# Mutations in an antibody Fv modeled against a DUF4399 protein

A loop glutamate, met by two antibody arginines in the starting design, is the most distinctive residue of this site. The target is a DUF4399 domain-containing protein from Gammaproteobacteria, and the binder is an antibody Fv. All structures and binding outcomes here are computed from modeled interfaces, not measured.

Target sequence: MDKTFKVKFGVEGIALAPAGDQTANTGHHHLLIDVDQLPAENLPIPMDANHLHFGKAQTETEVTLTPGKHTLQLELGDKNHVPFNPVIVSKKITVTVK

Starting design: VH: QVQLVQSGPEVKKPGASVKVSCKASGYTFTLRIISWVRQAPGQGLEWLGWILPGNGKTNYAQKFQGRVTMTTDTSTSTASMELRSLRSDDTAVYYCARRQILEVDESGKYSLRDGAPWGQGTLVTVSS VL: DIQMTQSPVSLSASVGDRVTITCRASQSVGKSLNWYQQKPGRAPKLLIYYGSNLNTGGPSRFSGRGSETEFSLTISSLQPEDFATYYCQQLYDSPWTFGQGTKLEIK

Modelled complex:
Amino acid sequence: MDKTFKVKFGVEGIALAPAGDQTANTGHHHLLIDVDQLPAENLPIPMDANHLHFGKAQTETEVTLTPGKHTLQLELGDKNHVPFNPVIVSKKITVTVK
Amino acid sequence: QVQLVQSGPEVKKPGASVKVSCKASGYTFTLRIISWVRQAPGQGLEWLGWILPGNGKTNYAQKFQGRVTMTTDTSTSTASMELRSLRSDDTAVYYCARRQILEVDESGKYSLRDGAPWGQGTLVTVSS
Amino acid sequence: DIQMTQSPVSLSASVGDRVTITCRASQSVGKSLNWYQQKPGRAPKLLIYYGSNLNTGGPSRFSGRGSETEFSLTISSLQPEDFATYYCQQLYDSPWTFGQGTKLEIK
């Protein structure tokens, strides 16, 4: 049975960029769910059930996962959804859904 | 551990071509960009271009358009750079380098995943 | 193309001096800028990444500052092993250009 829970961006959950990011680089957060290999560079990050895009400064989202272990990781993409150079990601975390 | 290991030194005459190879290991070759950089003796660093191995897309510095071709062989995880119509001022050490990945921890501290991998360099000498 | 201009081109200094090298971009590169140290006969070595982050194993006397178009590399107290050539590189947009280099020599 799937469970819905809240994922917070930034320092309270998955940290990718501190609050008050530099104004010149307002990257979009992409939440990678159960993604083993970071997406290909120079191409838009996929947008599907395992790659969720957040184009605003959202501080949180709700995620529904099946029972078991899952991995979560943030990656920054530009306004065209392409990863930056250098690639910028959060540390990958593991969550367990019972 | 990511490694980039380049082919050995080359000696060429003006007008010839040279192909420098760069074998990658320790990561998924098809997903990460490889750049090529050179340095002539006593000179600064010069970026030649990049290639994305998974689809073969390239981007070359304008100075090298028409003379450079970058390719990959995904079965051997090898990137290659060919420079044609060589001149004496193409004498340089040629480097391959992979794009950096920055990880941000929960306190906002950056670190490098896999470091900043560069090949060891390949000396190409162009002389008559 | 984004031009990277380093200042000074060369610098003579003594052990213990504080030195600052600057790098200017012709247009904004955000924080996508690296600094490299290169000693004669060696490959360039990454020193500072993403504007201000010291690479693992780098001496704490090195610091990087700046964003957008103006960046600096500072050595707080120069050591004998710091005499080298320093390059900045922007990684914001292709071509990923380097500065022309700053040669740091012993006085």
């Amino acid at each position: 049975m799937d469970k819905t829970f809240k994922v917070k961006f930034g320092v309270e959950g998955i940290a990718l960029a501190p609050a008050g990011d530099q104004t010149a680089n307002t990257g979009h957060h992409h939440l990678l769910i159960d993604v083993d290999q970071l997406p290909a560079e120079n191409l838009p990050i996929p947008m599907d059930a395992n790659h969720l895009h957040f184009g605003k400064a959202q501080t949180e989202t709700e995620v529904t996962l099946t029972p078991g272990k899952h991995t979560l990781q943030l990656e920054l993409g530009d306004k065209n959804h392409v990863p930056f150079n250098p690639v910028i990601v959060s540390k990958k975390i593991t969550v367990t859904v019972k | 551990q990511v490694q980039l290991v380049q082919s050995g030194p080359e000696v060429k005459k003006p007008g010839a071509s040279v192909k420098v190879s760069c074998k990658a290991s320790g990561y998924t070759f098809t997903l990460r960009i490889i750049s090529w950089v050179r340095q002539a003796p006593g000179q600064g660093l010069e970026w030649l271009g990049w290639i994305l191995p998974g689809n073969g897309k390239t981007n070359y510095a304008q100075k090298f358009q028409g003379r450079v071709t970058m390719t990959t062989d995904t079965s051997t995880s090898t990137a290659s750079m060919e420079l044609r119509s060589l001149r004496s001022d193409d004498t340089a050490v040629y480097y391959c380098a992979r794009r950096q990945i920055l990880e941000v921890d929960e306190s906002g501290k950056y670190s490098l995943r896999d470091g900043a991998p560069w090949g060891q360099g390949t000396l190409v000498t162009v002389s008559s | 193309d984004i031009q990277m201009t380093q200042s000074p081109v060369s610098l003579s200094a003594s052990v213990g001096d504080r030195v600052t090298i600057t790098c200017r971009a012709s247009q904004s590169v955000g924080k996508s800028l690296n600094w490299y140290q290169q000693k004669p006969g060696r490959a360039p070595k990454l020193l500072i990444y993403y504007g201000s982050n010291l690479n693992t194993g780098g001496p704490s006397r090195f610091s990087g500052r700046g964003s957008e178009t103006e960046f600096s590399l500072t050595i707080s107290s120069l050591q004998p092993e710091d005499f080298a050539t320093y390059y900045c590189q922007q990684l914001y947009d292709s071509p990923w250009t380097f500065g022309q280099g700053t040669k740091l020599e012993i006085k």

Numbering is sequential along each chain. Binder residues are marked HC (heavy chain) or LC (light chain), and unmarked residues belong to the target. At the start, CDR-H1 lies along the loop from Gln37 to Glu41, where HC Arg32 and HC Arg99 form salt bridges to Glu41. CDR-H3 pairs its backbone with Val87, Val89 and Lys91, and the light chain meets Asn85, Pro86 and Ile88. The starting design is the initial running best.

Mutant 1. HC L31N + R32Y changes neighboring residues in CDR-H1. HC Leu31 rests against Gln37 and Ala40 and shares a backbone hydrogen bond with Glu41. HC Arg32 hydrogen-bonds to the backbone of Leu38 and Pro39, contacts Leu38 and pairs with Glu41. The predicted affinity conferred by these mutations trails that of the running best by a wide margin. No reliable pose emerges. Tyrosine lacks the charge and multiple donors of arginine, and asparagine offers less nonpolar surface than leucine, so either could contribute.

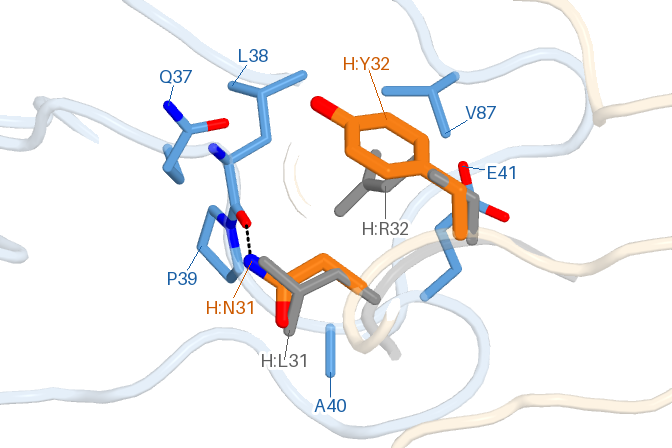
HC L31N + R32Y beside the target loop from Gln37 to Glu41, with old side chains in gray, new ones in orange and target residues in blue. These views use one predicted model apiece and draw its polar contacts as dashes; only those that persist from model to model count as bonds in the text.

Mutant 2. HC R32L + I33V replaces the same arginine and shortens HC Ile33, which lies against Glu41 and hydrogen-bonds to it through the backbone. After these mutations, the predicted affinity is much lower, and the binding mode is uncertain. Valine can in principle keep a backbone bond, whereas a leucine side chain has no donors. Loss of the arginine is thus the likelier cause, though it is not isolated.

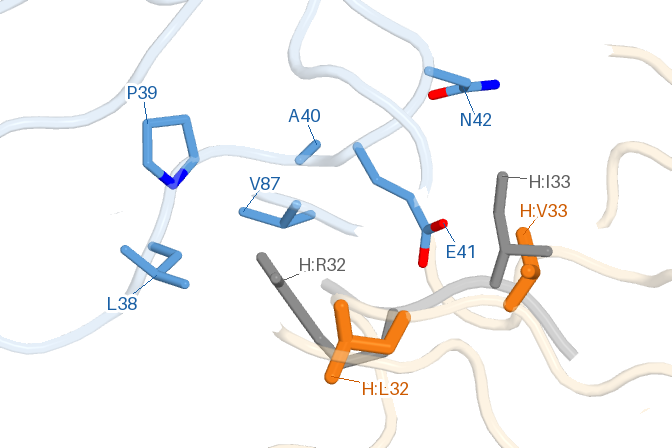
HC R32L + I33V near Leu38, Pro39, Glu41 and Asn42.

Mutant 3. HC L31R + L102K puts positive charges in place of two leucines. HC Leu31 adjoins Gln37 and Ala40, while HC Leu102 in CDR-H3 covers Pro86 and Ile88 and makes backbone hydrogen bonds with Val87 and Val89. The variant is predicted to be a far worse binder than the running best. It cannot be placed on the target with confidence. Both leucines meet uncharged surface, where a charge would probably shed water without finding a partner.

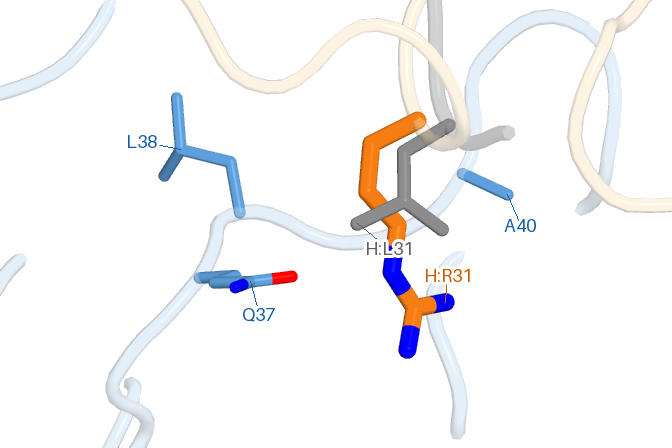
HC L31R beside Gln37, Leu38 and Ala40.

Mutant 4. HC D105I + Y110N alters CDR-H3, where HC Asp105 sits against Lys91 and HC Tyr110 only grazes Ile88. As modeled, the pair appears to impair binding severely, and no dependable pose is found. Removing an acid beside a lysine may cost electrostatic attraction, and the tyrosine may help shape the loop. The sparse original contacts do not account for so large an effect.

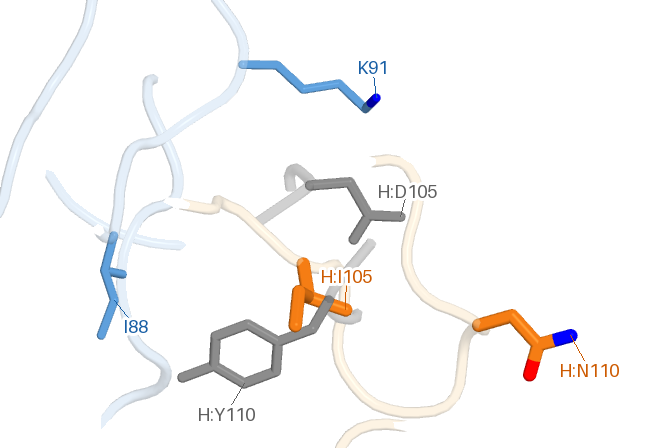
HC D105I + Y110N, superimposed on the earlier design's pose, with Ile88 and Lys91.

Mutant 5. HC R32M + R99W replaces both arginines that pair with Glu41. HC Arg99, at the base of CDR-H3, also contacts Asn85. In this model, the mutations appear to leave the binder much worse at binding the target. The complex has no well-defined geometry. A plausible reason is that Glu41 loses its countercharges, and the bulky indole may also fit poorly.

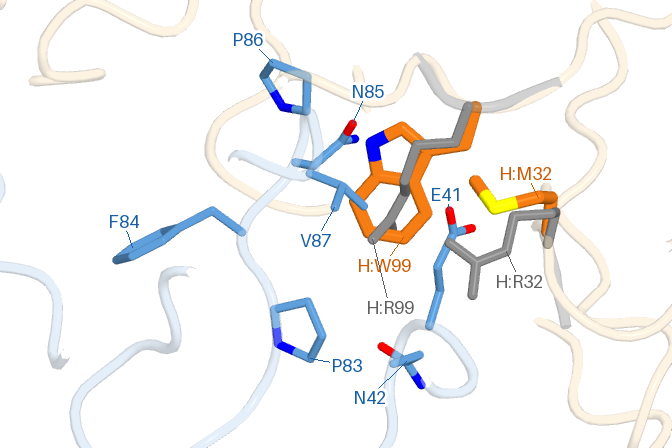
HC R32M + R99W, overlaid on the earlier design's pose, near Glu41, Asn85 and Val87.

Mutant 6. HC L52N + I101Y changes HC Leu52 in CDR-H2, which touches Leu43, and HC Ile101 in CDR-H3, which lies against Leu38 and Val87. The computed affinity conferred by this pair falls far below that of the running best. Its position on the target is unresolved. Both original contacts are aliphatic, so asparagine may be too polar for the first and tyrosine too large for the second.

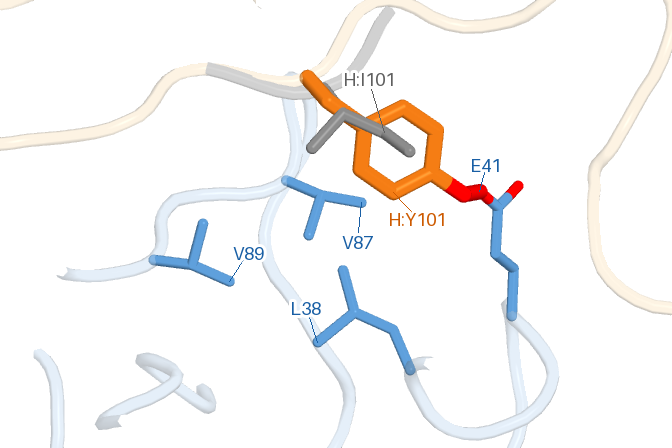
HC I101Y among Leu38, Glu41, Val87 and Val89.

Mutant 7. HC D105I + LC Y50D removes the acid beside Lys91 and replaces the CDR-L2 tyrosine that covers Pro86 and Ile88. After these mutations, the modeled affinity is much lower, with no trustworthy pose. Aspartate is probably a poor substitute for a ring on this nonpolar patch. HC D105I also occurs in mutant 4, however, and could contribute to both results.

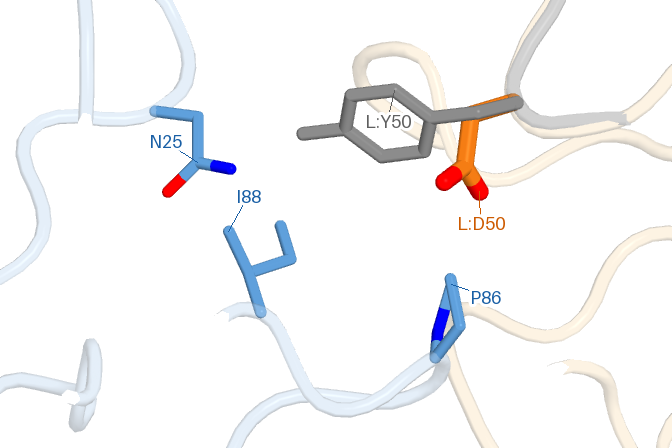
LC Y50D, superimposed on the earlier design's pose, with Asn25, Pro86 and Ile88.

Mutant 8. HC E106F + LC L91T changes HC Glu106, which brushes Val11 and Ala15 from CDR-H3, and LC Leu91 in CDR-L3, whose backbone hydrogen-bonds to Asn85. The variant is predicted to be a better binder than the running best, and both mutations are carried forward. HC Phe106 makes only glancing contact with Ala15 and Ile93, and LC Thr91 keeps the backbone bond. HC Glu103 gains contact with Val89, while HC Leu31 loses Gln37 and HC Leu102 loses Ile88. Phenylalanine may suit the nonpolar surroundings better than a carboxylate, but the contacts do not clearly explain the gain.

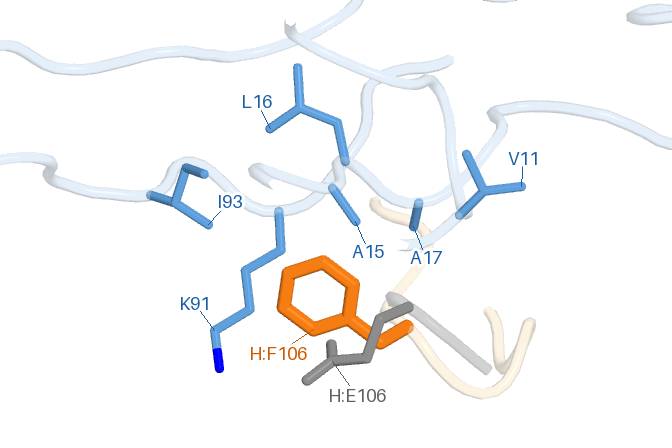
HC E106F near Val11, Ala15 and Ile93.

Mutant 9. HC Q100L + LC T91L changes HC Gln100, which shares a backbone hydrogen bond with Val87, and restores the original leucine at the LC position bonded to Asn85. As modeled, the pair appears to leave binding essentially unaffected, and the running best is retained. Both backbone bonds persist, HC Arg99 gains a hydrogen bond to Asn85, and HC Leu102 regains Ile88. These positions probably tolerate substitution because they engage the target through the main chain, although opposing effects could also cancel.

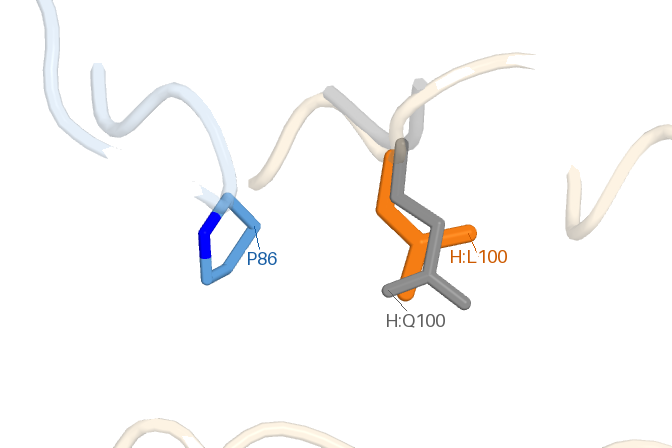
HC Q100L beside Pro86.

Mutant 10. HC I101F + LC Y50V replaces the isoleucine against Leu38 and Val87, along with the tyrosine over Pro86 and Ile88. In the running best, this tyrosine also contacts Asp21 and hydrogen-bonds to it. In this model, the mutations appear to leave the binder far worse at binding, and no pose is well supported. Read with mutants 6 and 7, the result suggests that a ring is too bulky at HC 101 or that LC 50 needs the reach of tyrosine. Both may be true.

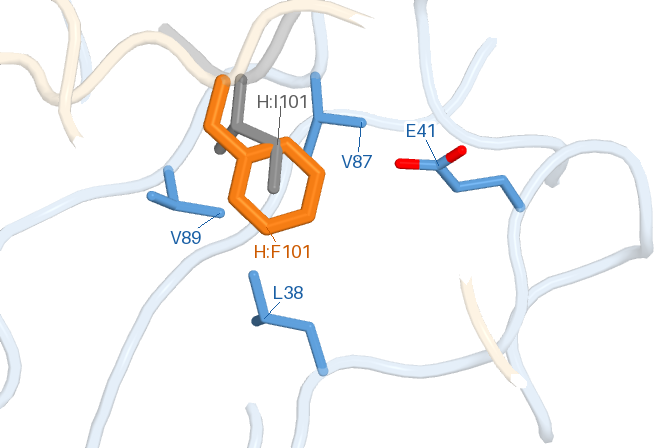
HC I101F among Leu38, Glu41, Val87 and Val89.

Mutant 11. HC R32L + W50S removes the arginine bonded to Leu38, Pro39 and Glu41, together with the CDR-H2 tryptophan that touches Asn42. The predicted affinity conferred by the pair trails that of the running best by far. HC Leu32 still touches Glu41 but makes neither the salt bridge nor the bonds to the loop backbone, and HC Ser50 has no lasting target contact. HC Leu52 moves from Leu43 to Glu41. New contacts from HC Leu31 to Gln37 and HC Arg99 to Asn85 apparently cannot offset the weaker hold on this loop.

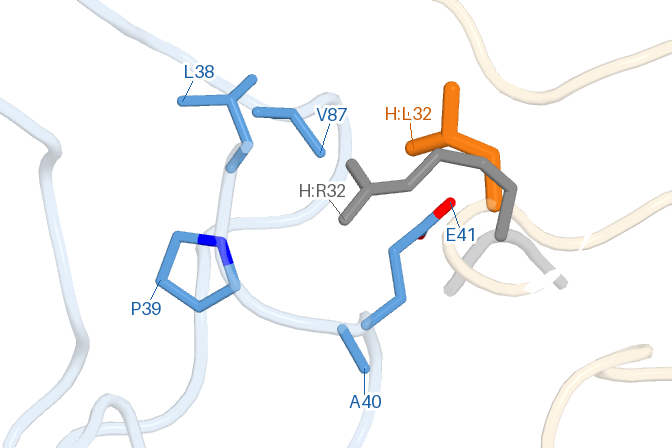
HC R32L beside Leu38, Pro39, Ala40 and Glu41.

Mutant 12. HC R99T + V104I replaces the arginine that pairs with Glu41 and touches Asn85, and enlarges HC Val104, whose backbone bonds to Val89 and Lys91. After these mutations, the expected affinity is much lower, and the placement is unreliable. Threonine is short and neutral, so loss of the salt bridge is a likely cause, as in mutant 5. The larger isoleucine could also disturb the backbone pairing.

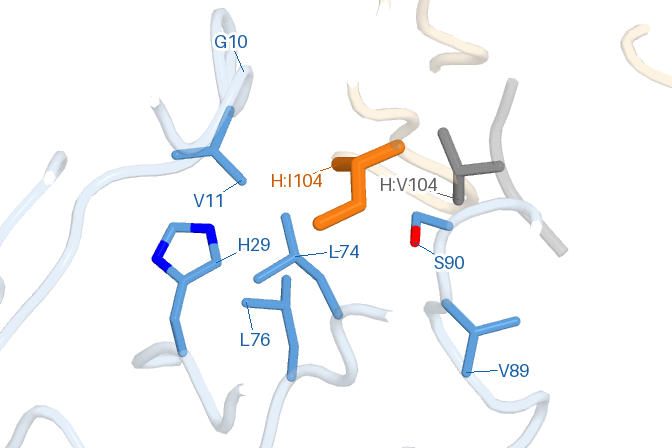
HC V104I near Val11, Leu74, Leu76 and Val89.

Mutant 13. HC R113Y + LC S32V changes HC Arg113 in CDR-H3, which only skims Leu38 and Gln73, and LC Ser32 in CDR-L1, which hydrogen-bonds to the backbone of Asn85. The variant is predicted to bind better than the running best, and both mutations are carried forward. HC Tyr113 settles against Leu38 and Val89, LC Val32 meets Pro86, and HC Leu102 recovers Ile88. HC Arg99 loses its packing against Asn85. HC Arg32 loses its packing against Leu38 and its salt bridge, but keeps its bonds to the loop backbone. Broader nonpolar coverage probably outweighs these losses and that of the serine bond, though neither mutation can be credited alone.

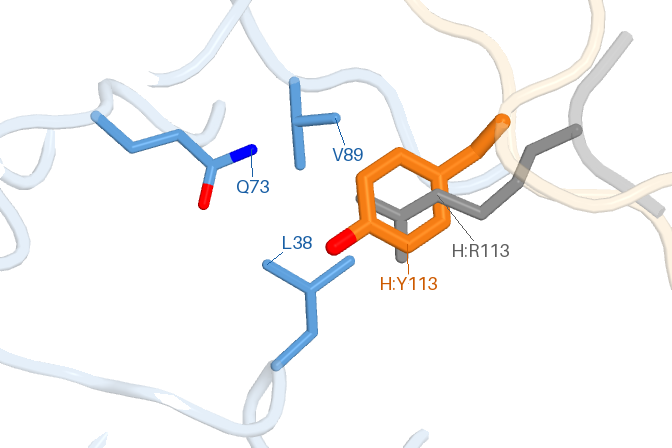
HC R113Y with Leu38, Gln73 and Val89.

Mutant 14. HC I33H + F106P replaces the isoleucine against Glu41 and the phenylalanine that now lightly touches Val11, Glu12, Gly13 and Ala15. As modeled, the pair appears to impair binding greatly. HC His33 keeps the backbone bond, adds a hydrogen bond to Glu41 and reaches Asn42. HC Arg32 recovers its salt bridge and HC Arg99 its packing against Asn85, while HC Pro106 only grazes Gly13 and HC Glu103 loses Val89. The contacts, mostly gains, explain the result poorly. Proline may strain CDR-H3, or histidine may be costly to bury.

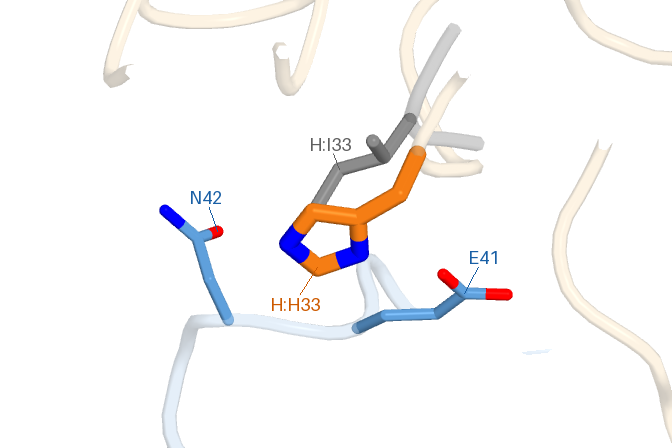
HC I33H beside Glu41 and Asn42.

Mutant 15. HC G108D + Y110W alters HC Gly108, in slight contact with Pro18, and HC Tyr110, which now hydrogen-bonds to Asp21 and rests on Ile88. In this model, the mutations appear to leave the binder much worse at binding. HC Trp110 covers Pro18 and Ile88 without the bond to Asp21, and HC Asp108 brushes Val11 and Ala17. The pose shifts, drawing HC Tyr113 off Leu38 and Val89 and LC Val32 off Pro86. Added bulk or the loss of glycine's flexibility may displace the loop.

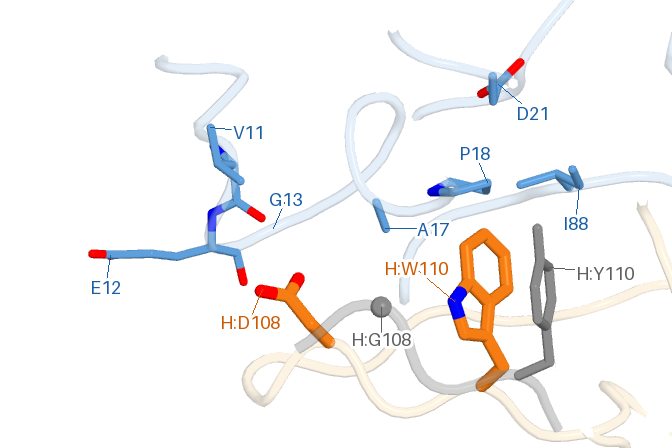
HC G108D + Y110W near Val11, Ala17, Pro18, Asp21 and Ile88.

Mutant 16. HC R32Y + F106P replaces the arginine that touches Glu41 and bonds to the backbone of Leu38 and Pro39, and the phenylalanine that skims the loop from Val11 to Ala15. The computed affinity conferred by the pair is far below that of the running best, and no credible pose is obtained. Each mutation also occurs in an earlier unfavorable mutant (1 and 14), so lost hydrogen bonds and a constrained CDR-H3 both remain plausible causes.

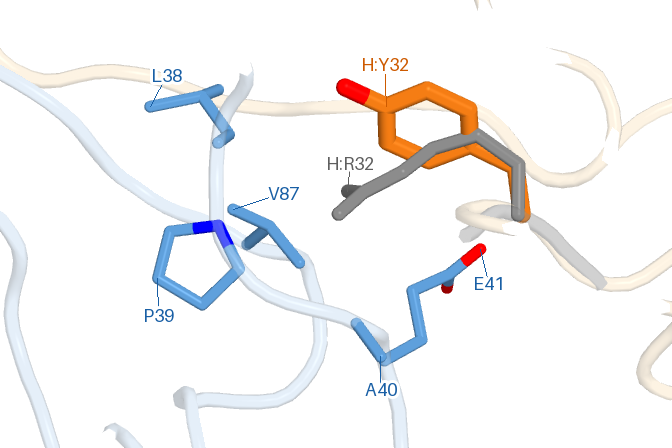
HC R32Y, overlaid on the earlier design's pose, beside Leu38, Pro39 and Glu41.

The best design overall is mutant 13, which differs from the start by HC E106F + R113Y and LC S32V + L91T. Its predicted binding is far better than that of the starting design, and its modeled interface is moderately confident.

Final design: VH: QVQLVQSGPEVKKPGASVKVSCKASGYTFTLRIISWVRQAPGQGLEWLGWILPGNGKTNYAQKFQGRVTMTTDTSTSTASMELRSLRSDDTAVYYCARRQILEVDFSGKYSLYDGAPWGQGTLVTVSS VL: DIQMTQSPVSLSASVGDRVTITCRASQSVGKVLNWYQQKPGRAPKLLIYYGSNLNTGGPSRFSGRGSETEFSLTISSLQPEDFATYYCQQTYDSPWTFGQGTKLEIK

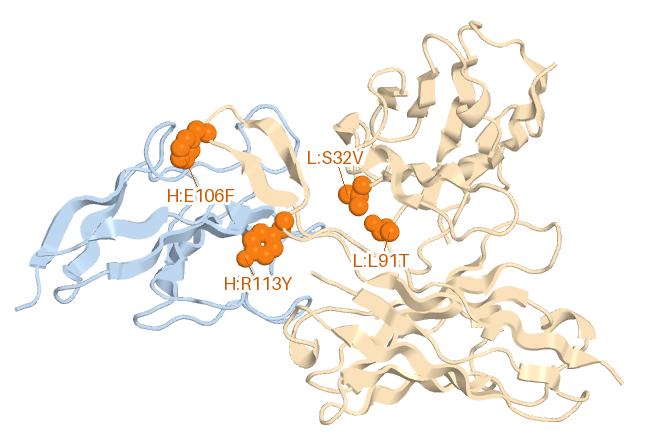
The whole final complex, with the target in pale blue, the binder in pale orange and the side chains that differ from the start as orange spheres.

Because every mutant carries paired mutations, the preferences of single positions are inferences. Around Glu41, the predictions favor arginine at HC 99 for the salt bridge and at HC 32 for hydrogen bonds to the backbone of Leu38 and Pro39, with aliphatic residues at HC 31, 33 and 52. Along the target strand, they favor a CDR-H3 that pairs its backbone with Val87 and Val89 and presents acids at HC 103 and 105 to Lys91.

The nonpolar surface of Leu38, Pro86, Val87, Ile88 and Val89 is best matched in these models by HC Ile101, HC Leu102, HC Tyr113, LC Val32 and LC Tyr50, with HC Tyr110 spanning Ile88 and Asp21. HC 100 and LC 91 bind through the backbone and seem more tolerant. The predictions disfavor replacing either arginine near Glu41, placing charges on the nonpolar surface, putting a ring at HC 101 or proline at HC 106, and enlarging HC 108 and 110 together.